# Designing a minibinder against a Rieske domain protein

A phenylalanine sat in the middle of the binding site on the target, a Rieske domain-containing protein from Candidatus Azambacteria. Loops lay to one side of it and a helix rich in leucine and valine to the other. All structures and binding effects described here were computed, and none was measured.

Target sequence: MKYMIKFTPVFKIDDLPPGKRQKVDIGDEEILIANVKGEIYAVSDRCGHMGASLSVGEFVNSEIECPLHGTIFDMQTGKVVTEESRKNYLRKFRKDINELLSVLGVPPVKTKALKTYPVEVKDGVVSVGIEEGDKCEKCDCLPAQAGGK

Starting binder, 79 residues: GRRKVLEDIVERAQNNHSLLNSPKFQAEVKRRLEKVFSEVETVQFMNLFGIIAAQEKSLPSSKLNKGLEMLKRMFLRQQ

A model of the two together, with the target as the first chain:
């Protein structure tokens, strides 16, 4: 592991009941946090297509829909579930956006999976792990929870 | 209403492209849209507005103005 992971407390788990999500900002990181049946997951709040904030999109079960193009992401993994919106108005809106991008000479952007963040819940407090500082190759100061060894 | 807010925002930006990247103007736009559009619609507008703003230095005025006009019409049509 070449990075140190710093966990920042963000709120109590009781403030995010099952089926809810909430955006938080930690430094430059915009993070969307969801409670999926008692388990907390954290992903980038920026849609993997054009960077729209996902926090205002529809959230059902473990899936969040981008409010701009209707791309659906799995909050548990950050992966794209589908790029085809289930809503007619978003499909129409996507057509209009493509016309605008054409006028502006902006090429289509491939959808990327969302960055995921490690989460700790301790004593009812939710904390999110972010890589910070210089790389630490020989330091045992990194907690094991962030996928490091 | 919606039409008056959109027409004012777009006309001002078309008449002065430096407003496109003004944080003060962007904040004003967001605040005014929040009063007449839903949160989702405001996010949609601000994202597309930002894409147009990113082209300020690279596109001729006619294309920037056409983009702004298209953006206005998209939100006047409302689905």
């Amino acid at each position: 592991m070449k990075y140190m992971i710093k966990f920042t407390p963000v709120f109590k788990i009781d403030d995010l009941p099952p089926g809810k999500r909430q955006k938080v900002d930690i430094g430059d990181e915009e993070i969307l946090i969801a409670n999926v049946k008692g388990e907390i997951y954290a992903v980038s709040d920026r849609c993997g297509h054009m960077g729209a904030s996902l926090s205002v999109g529809e959230f059902v079960n473990s899936e969040i829909e981008c409010p701009l193009h209707g791309t659906i992401f799995d909050m548990q993994t950050g992966k794209v579930v589908t790029e085809e919106s289930r809503k007619n108005y978003l499909r129409k809106f996507r057509k209009d956006i493509n016309e605008l991008l054409s006028v502006l000479g902006v090429p289509p952007v491939k959808t990327k999976a969302l960055k995921t963040y490690p989460v700790e819940v301790k004593d009812g407090v939710v904390s999110v792990g972010i890589e910070e500082g210089d790389k630490c190759e020989k330091c045992d100061c990194l907690p094991a929870q962030a996928g490091g060894k | 209403g919606r039409r008056k807010v959109l027409e004012d925002i777009v006309e001002r930006a078309q008449n002065n492209h430096s407003l496109l990247n003004s944080p003060k103007f962007q904040a004003e736009v967001k605040r005014r849209l929040e009063k007449v559009f839903s949160e989702v619609e405001t996010v949609q507008f601000m994202n597309l507005f930002g894409i147009i703003a990113a082209q300020e230095k690279s596109l001729p005025s006619s294309k920037l103005n056409k983009g702004l006009e298209m953006l206005k019409r998209m939100f006047l049509r409302q689905q």

The binder met the site mainly through helices 4 and 5. Each variant made swaps in the reference, meaning the best binder design up to that point.

## 1. E7D, Q78L

Neither E7 in binder helix 1 nor Q78 near the C-terminus had a steady contact. Predicted affinity was essentially unchanged, so the reference stayed. L78 only grazed target Y89 and F93, probably burying too little surface to matter.

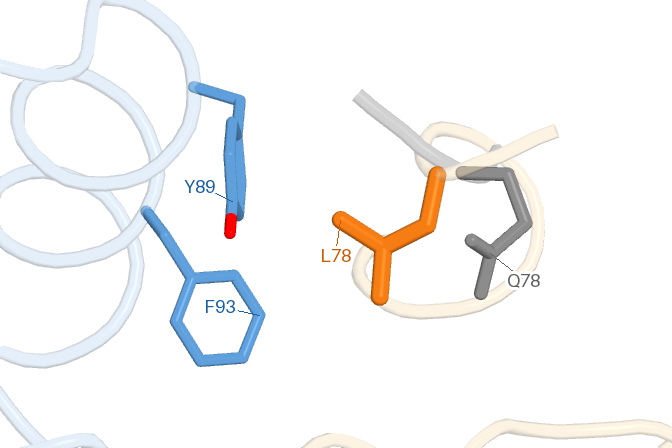
Q78L beside target Y89 and F93, with the old side chain gray, the new one orange and target residues blue. Here and below, any dashes link polar atoms that lie close in one sampled model; some don't hold up in repeat predictions, and the text doesn't count them.

## 2. N47Q, M70I, M74W, F75L

In helix 4, binder N47 hydrogen-bonded to the backbone of target M50. In helix 5, M70, M74 and F75 covered the target helix from F93 to V103. The swaps were predicted to impair binding. Q47 lost the bond, I70 kept only target V103, and L75 made no lasting contact. Thinner packing may have outweighed a new hydrogen bond from W74 to target D96.

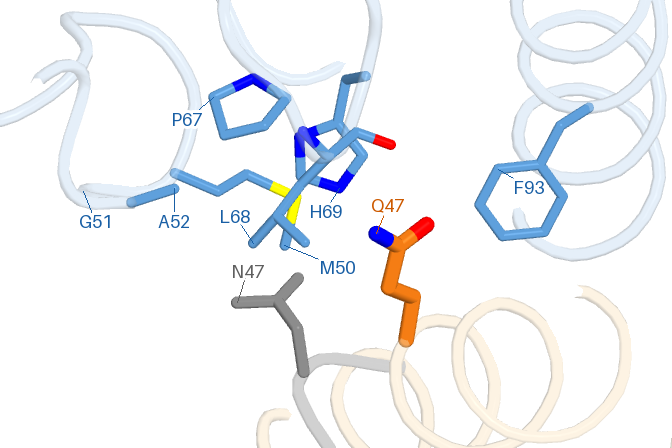
N47Q among target M50, A52, L68 and F93.

## 3. L59T, K63R, M74I, R77Y

Binder L59, in a loop, touched target L104, with K63 nearby. M74 lay against target F93, D96 and I97, and R77 formed a salt bridge with D96. The predicted effect was neutral. I74 still met target F93 and D96, while Y77 lost the bridge, suggesting that this charge pair was dispensable.

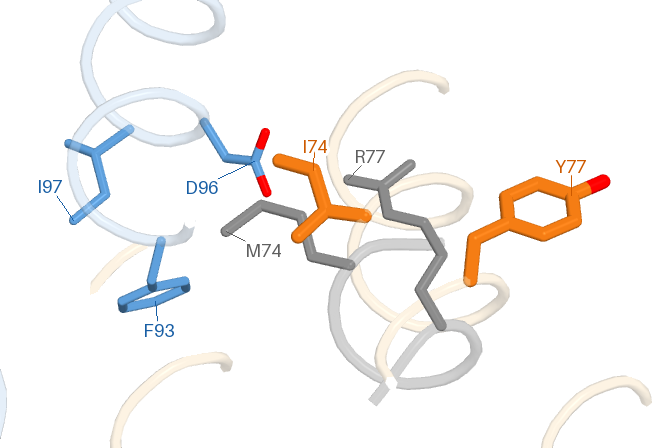
M74I and R77Y near target F93, D96 and I97.

## 4. L33V, Q44R

Binder L33, in helix 3, was outside the interface. Q44 hydrogen-bonded to the backbone of target P67 and touched L68 and F93. The calculation showed no clear preference. R44 reproduced those contacts, plausibly because arginine also carries a hydrogen-bond donor on a long stem.

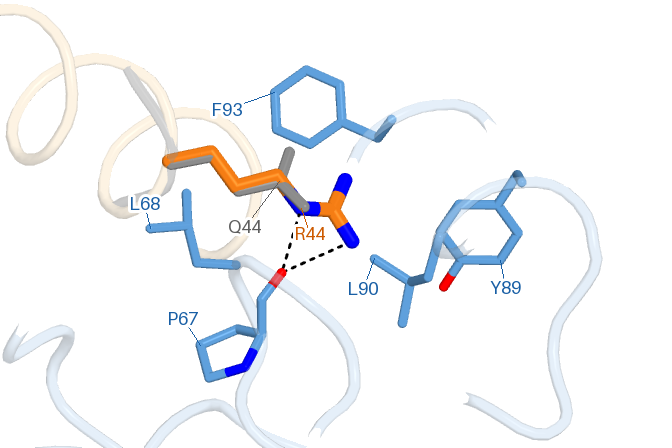
Q44R beside target P67, L68 and F93.

## 5. E39V, Q44W, L48W, F75L

Binder E39 touched target V56, while Q44, L48 and F75 surrounded target F93. L48 also reached target L68, I97 and L100. Predicted affinity was far lower. The complex could not be modelled reliably, so crowding by the two tryptophans was only a possible cause.

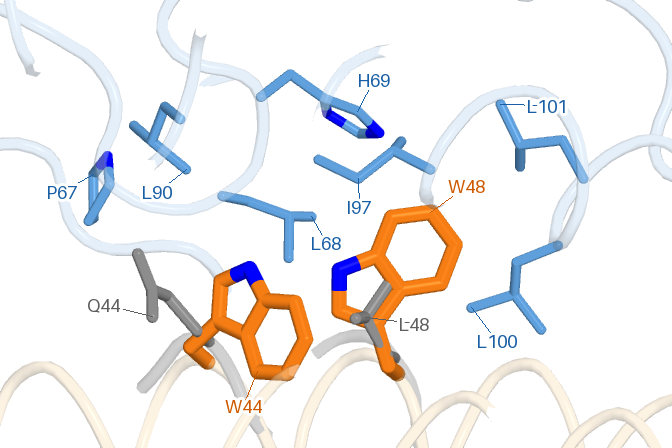
L48W and Q44W with target P67, L68, I97 and L100.

## 6. K30E, N47D, Q55K, L71I

Binder N47 met target M50, A52 and L68, and Q55 rested on target V106. K30 and L71 had no regular partners. Predicted binding stayed about level. D47 formed a salt bridge with target R46 and a hydrogen bond to the S53 backbone, and I71 reached target L100. Looser packing elsewhere, including at K55, may have offset these gains.

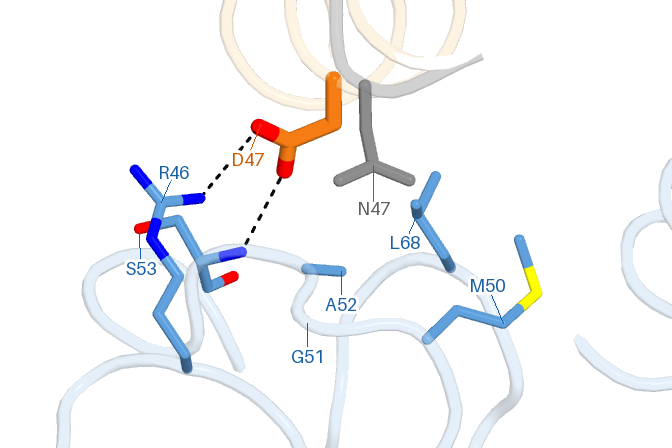
N47D among target R46, M50, A52 and S53.

## 7. N47T, G67A

Binder N47 bonded to the backbone of target M50, while G67 in helix 5 only skimmed target L100, V103 and L104. This variant was expected to be a stronger binder and became the reference. T47 gave up the bond but kept target A52 and L68, and both A67 and Q55 packed against target L104. Alanine may have filled a small gap and steadied the helix, though neither swap was tested alone.

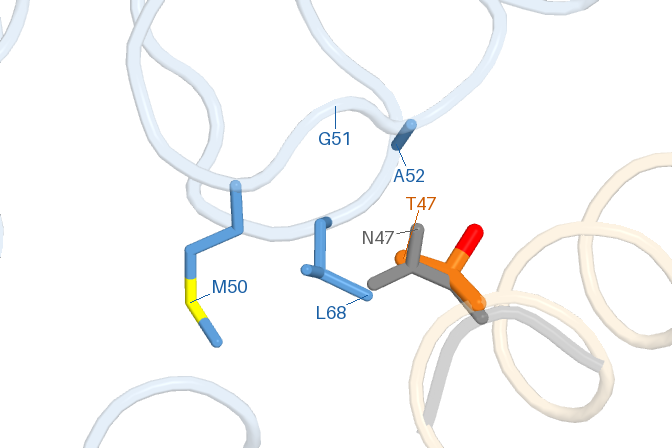
N47T beside target M50, A52 and L68.

## 8. Q44R, K63R

Binder Q44 bonded to target P67, and K63 brushed target V103. Predicted affinity matched the reference closely, and the swaps were not kept. R44 preserved the glutamine's contacts. R63 added a hydrogen bond to the backbone of target V103, perhaps too exposed to water to contribute much.

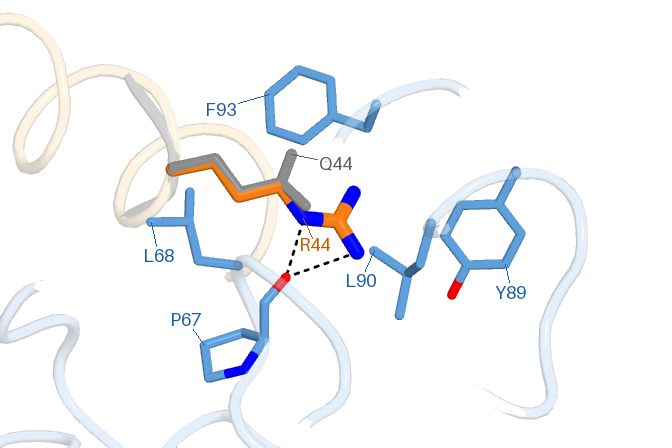
Q44R with target P67, L68 and F93.

## 9. V40P, T47N, L48M, K66R

Binder V40 touched target V56, T47 and L48 shared target L68, and K66 lay on target V103. The predicted effect was strongly negative. N47 regained its bond to target M50, but M48 lost target L68 and F93, and both P40 and V43 left target V56. Proline, lacking a backbone NH, may have disturbed helix 4.

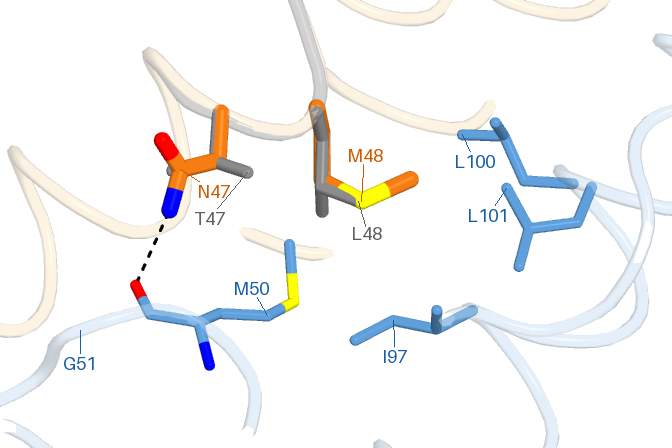
L48M and T47N near target M50, I97 and L100, with the old binder laid onto the new pose.

## 10. E39H, Q44V, I52H, R77I

Binder E39 touched target V56, Q44 bonded to target P67, I52 met target L100 and L104, and R77 paired with target D96. The calculation strongly disfavored this set. Packing largely survived, but the hydrogen bond and salt bridge disappeared. Valine's lack of a side-chain donor and a polar histidine against two leucines were both plausible costs.

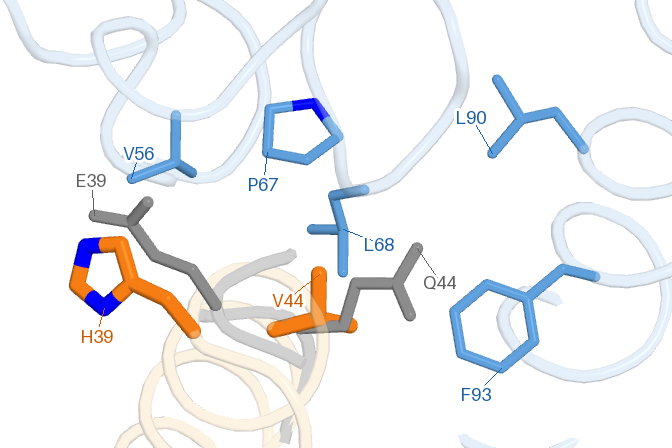
Q44V and E39H with target V56, P67, L68 and F93.

## 11. V43I, L48K, K63L, M74Q

Binder V43 touched target V56, L48 and M74 both met target F93 and I97, and K63 grazed target V103. A weaker binder was predicted. K48 and Q74 both lost target F93, and helix 4 slipped off target V56. Charged or polar groups probably suited this oily patch poorly, since they must shed water to enter it.

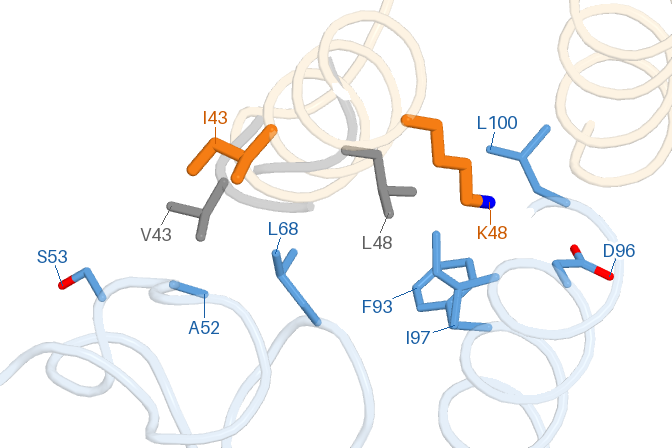
L48K and V43I among target L68, F93, I97 and L100.

## 12. T47E, I51A, L59V, M74E

Binder T47 and I51 covered target A52, L68 and M50, while L59 and M74 met the target helix at L104 and around D96. Predicted affinity was much lower. A51 no longer reached target M50, E74 placed a negative charge beside target D96, and L48 lost target L68 and L100. Repulsion and lost packing likely added up.

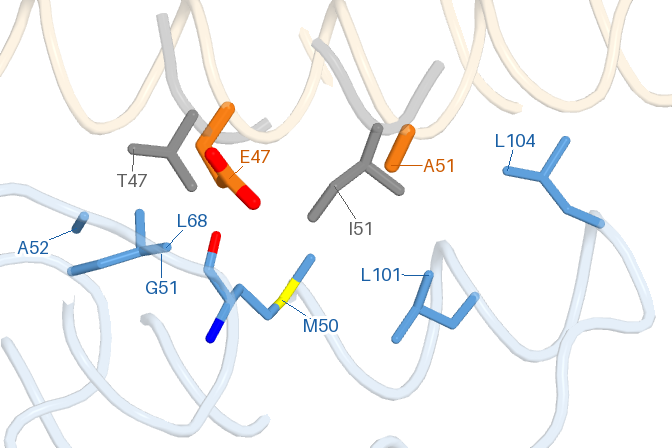
T47E and I51A near target M50, L68, L101 and L104.

## 13. I51N, F75A

Binder I51 leaned on target M50, and F75 on target F93. The swaps were predicted to leave binding about the same. N51 stayed against target M50 and bonded to its backbone, while A75 lost contact. Either the aromatic ring mattered little or the new bond compensated.

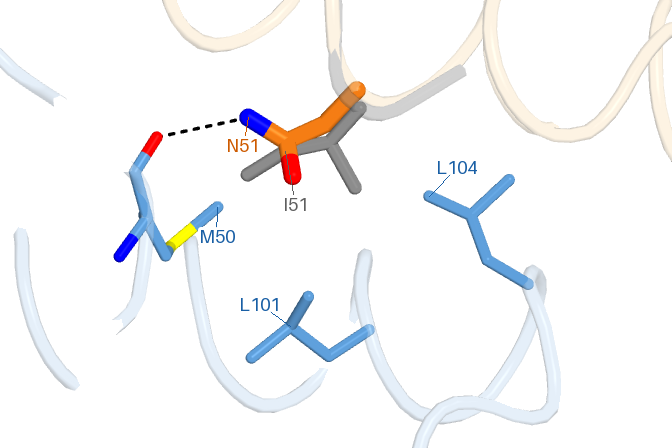
I51N beside target M50, L101 and L104.

## 14. V43K, A67N

Binder V43 and A67 sat against target V56 and L104, respectively. The pair was predicted to impair binding severely. No dependable model of the complex emerged, although larger polar side chains may have fitted these nonpolar contacts badly.

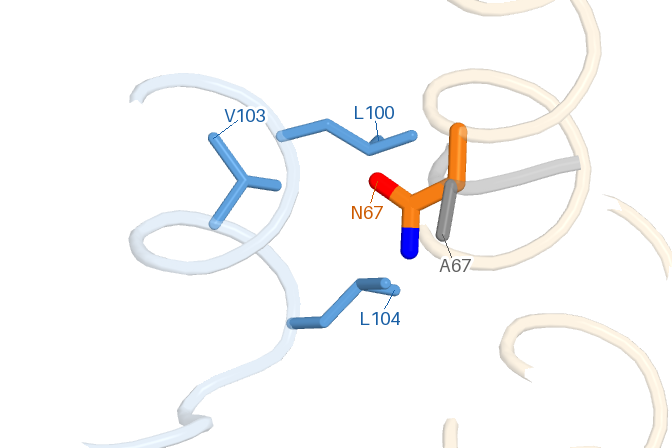
A67N with target L100, V103 and L104.

## 15. L33V, Q44R, K66E, Q78L

Binder Q44 engaged target P67, L68 and F93, and K66 touched target V103. L33 and Q78 had no steady contacts. Predicted affinity was higher, and all four swaps entered the reference. R44 kept its hydrogen bond and added packing against target P67, E66 stayed on target V103, and L48 lost target L68. These small shifts did not clearly explain the gain. Only K66E had not already appeared in a neutral variant, but it was not isolated here.

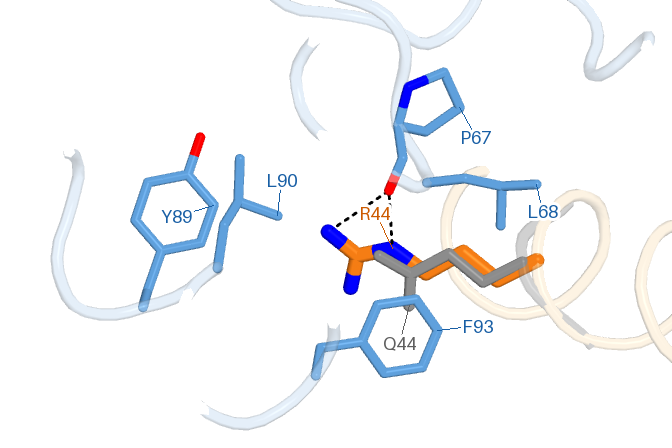
Q44R among target P67, L68, Y89, L90 and F93.

## 16. R44Q, T47N, E66K, A67G

These swaps restored starting residues where binder R44 and T47 met target P67, L68 and A52, and where E66 and A67 met target V103 and L104. The variant was expected to be a much weaker binder. Q44 bonded to target L68 instead of P67, G67 hardly reached the target, and helix 4 left target V56. The four replaced residues apparently mattered as a group, since binder V33 and L78 were still present.

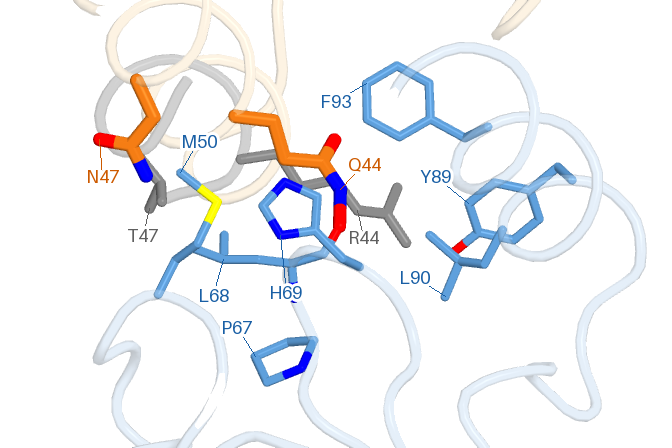
R44Q and T47N near target M50, P67, L68 and F93.

## 17. R44S, I52T, M70Y, R77V

Binder R44 bonded to target P67, I52 and M70 flanked target L100, and R77 paired with target D96. The predicted effect was large and negative. The binder's placement was too uncertain to assign contacts. Three smaller side chains and a bulky tyrosine may have spoiled the fit.

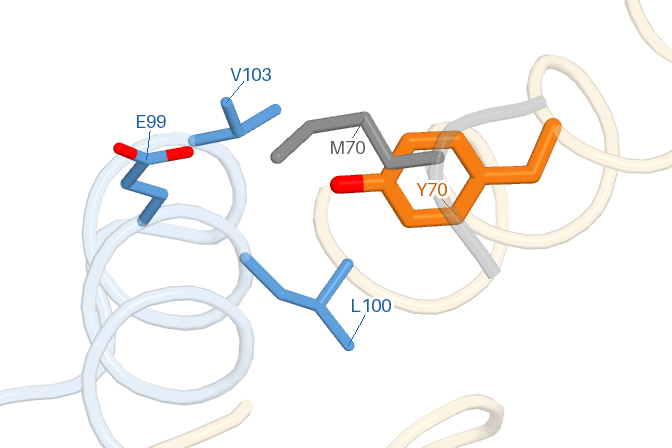
M70Y near target E99, L100 and V103, with the variant laid onto the earlier design's pose.

## 18. V40F, V43D, R44I, L59R

Binder V40 and V43 shared target V56, R44 bonded to target P67, and L59 touched target L104. The variant was heavily disfavored by the calculation. F40 moved to target P67 and L90, D43 left target V56, and I44 lost the hydrogen bond. A new bond from R59 to the backbone of target L104 apparently could not compensate.

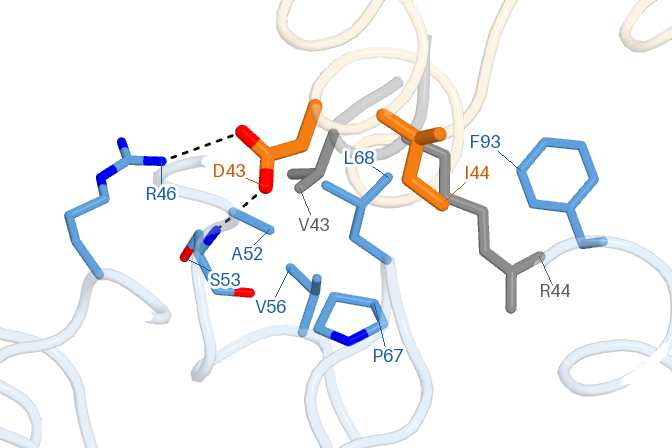
R44I and V43D among target A52, S53, V56, P67 and F93.

## The final design and what the target wants

Variant 15 was the best overall, with predicted affinity far higher than the start. It carried L33V, Q44R, N47T, K66E, G67A and Q78L.

Final sequence: GRRKVLEDIVERAQNNHSLLNSPKFQAEVKRRVEKVFSEVETVRFMTLFGIIAAQEKSLPSSKLNEALEMLKRMFLRLQ

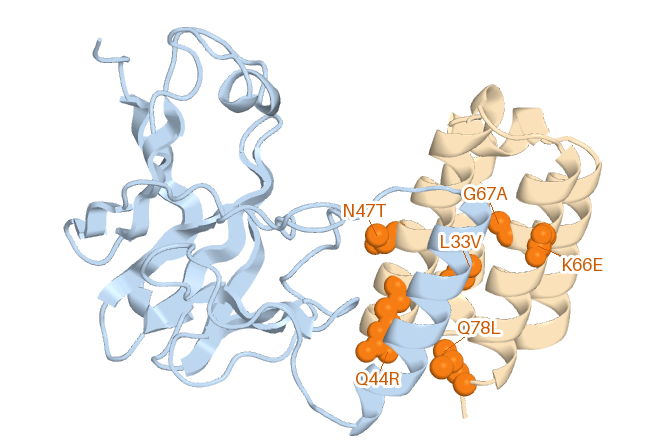
The final complex, with the target pale blue, the binder pale orange and side chains that differ from the start as orange spheres.

The predictions favored a nonpolar face against the target helix from F93 to L104, built from binder L48, I52, M70 and M74, with a small alanine at 67. Against the target loops, they favored valines at binder 40 and 43 for target V56 and a compact threonine at 47 for target A52 and L68. Binder position 44 suited a long donor, arginine or glutamine, that could reach the backbone of target P67. Glutamate at binder 66 belonged to the favored combination, for unclear reasons.

The calculation disfavored variants with charges at binder 43 or 48, an acid facing target D96, proline in helix 4, tryptophans in the center of the interface, or short side chains at binder 44. Contacts from binder F75 and R77 appeared more negotiable, and extra hydrogen bonds did not reliably raise predicted affinity. Because every variant combined swaps, these preferences for single positions remained inferences.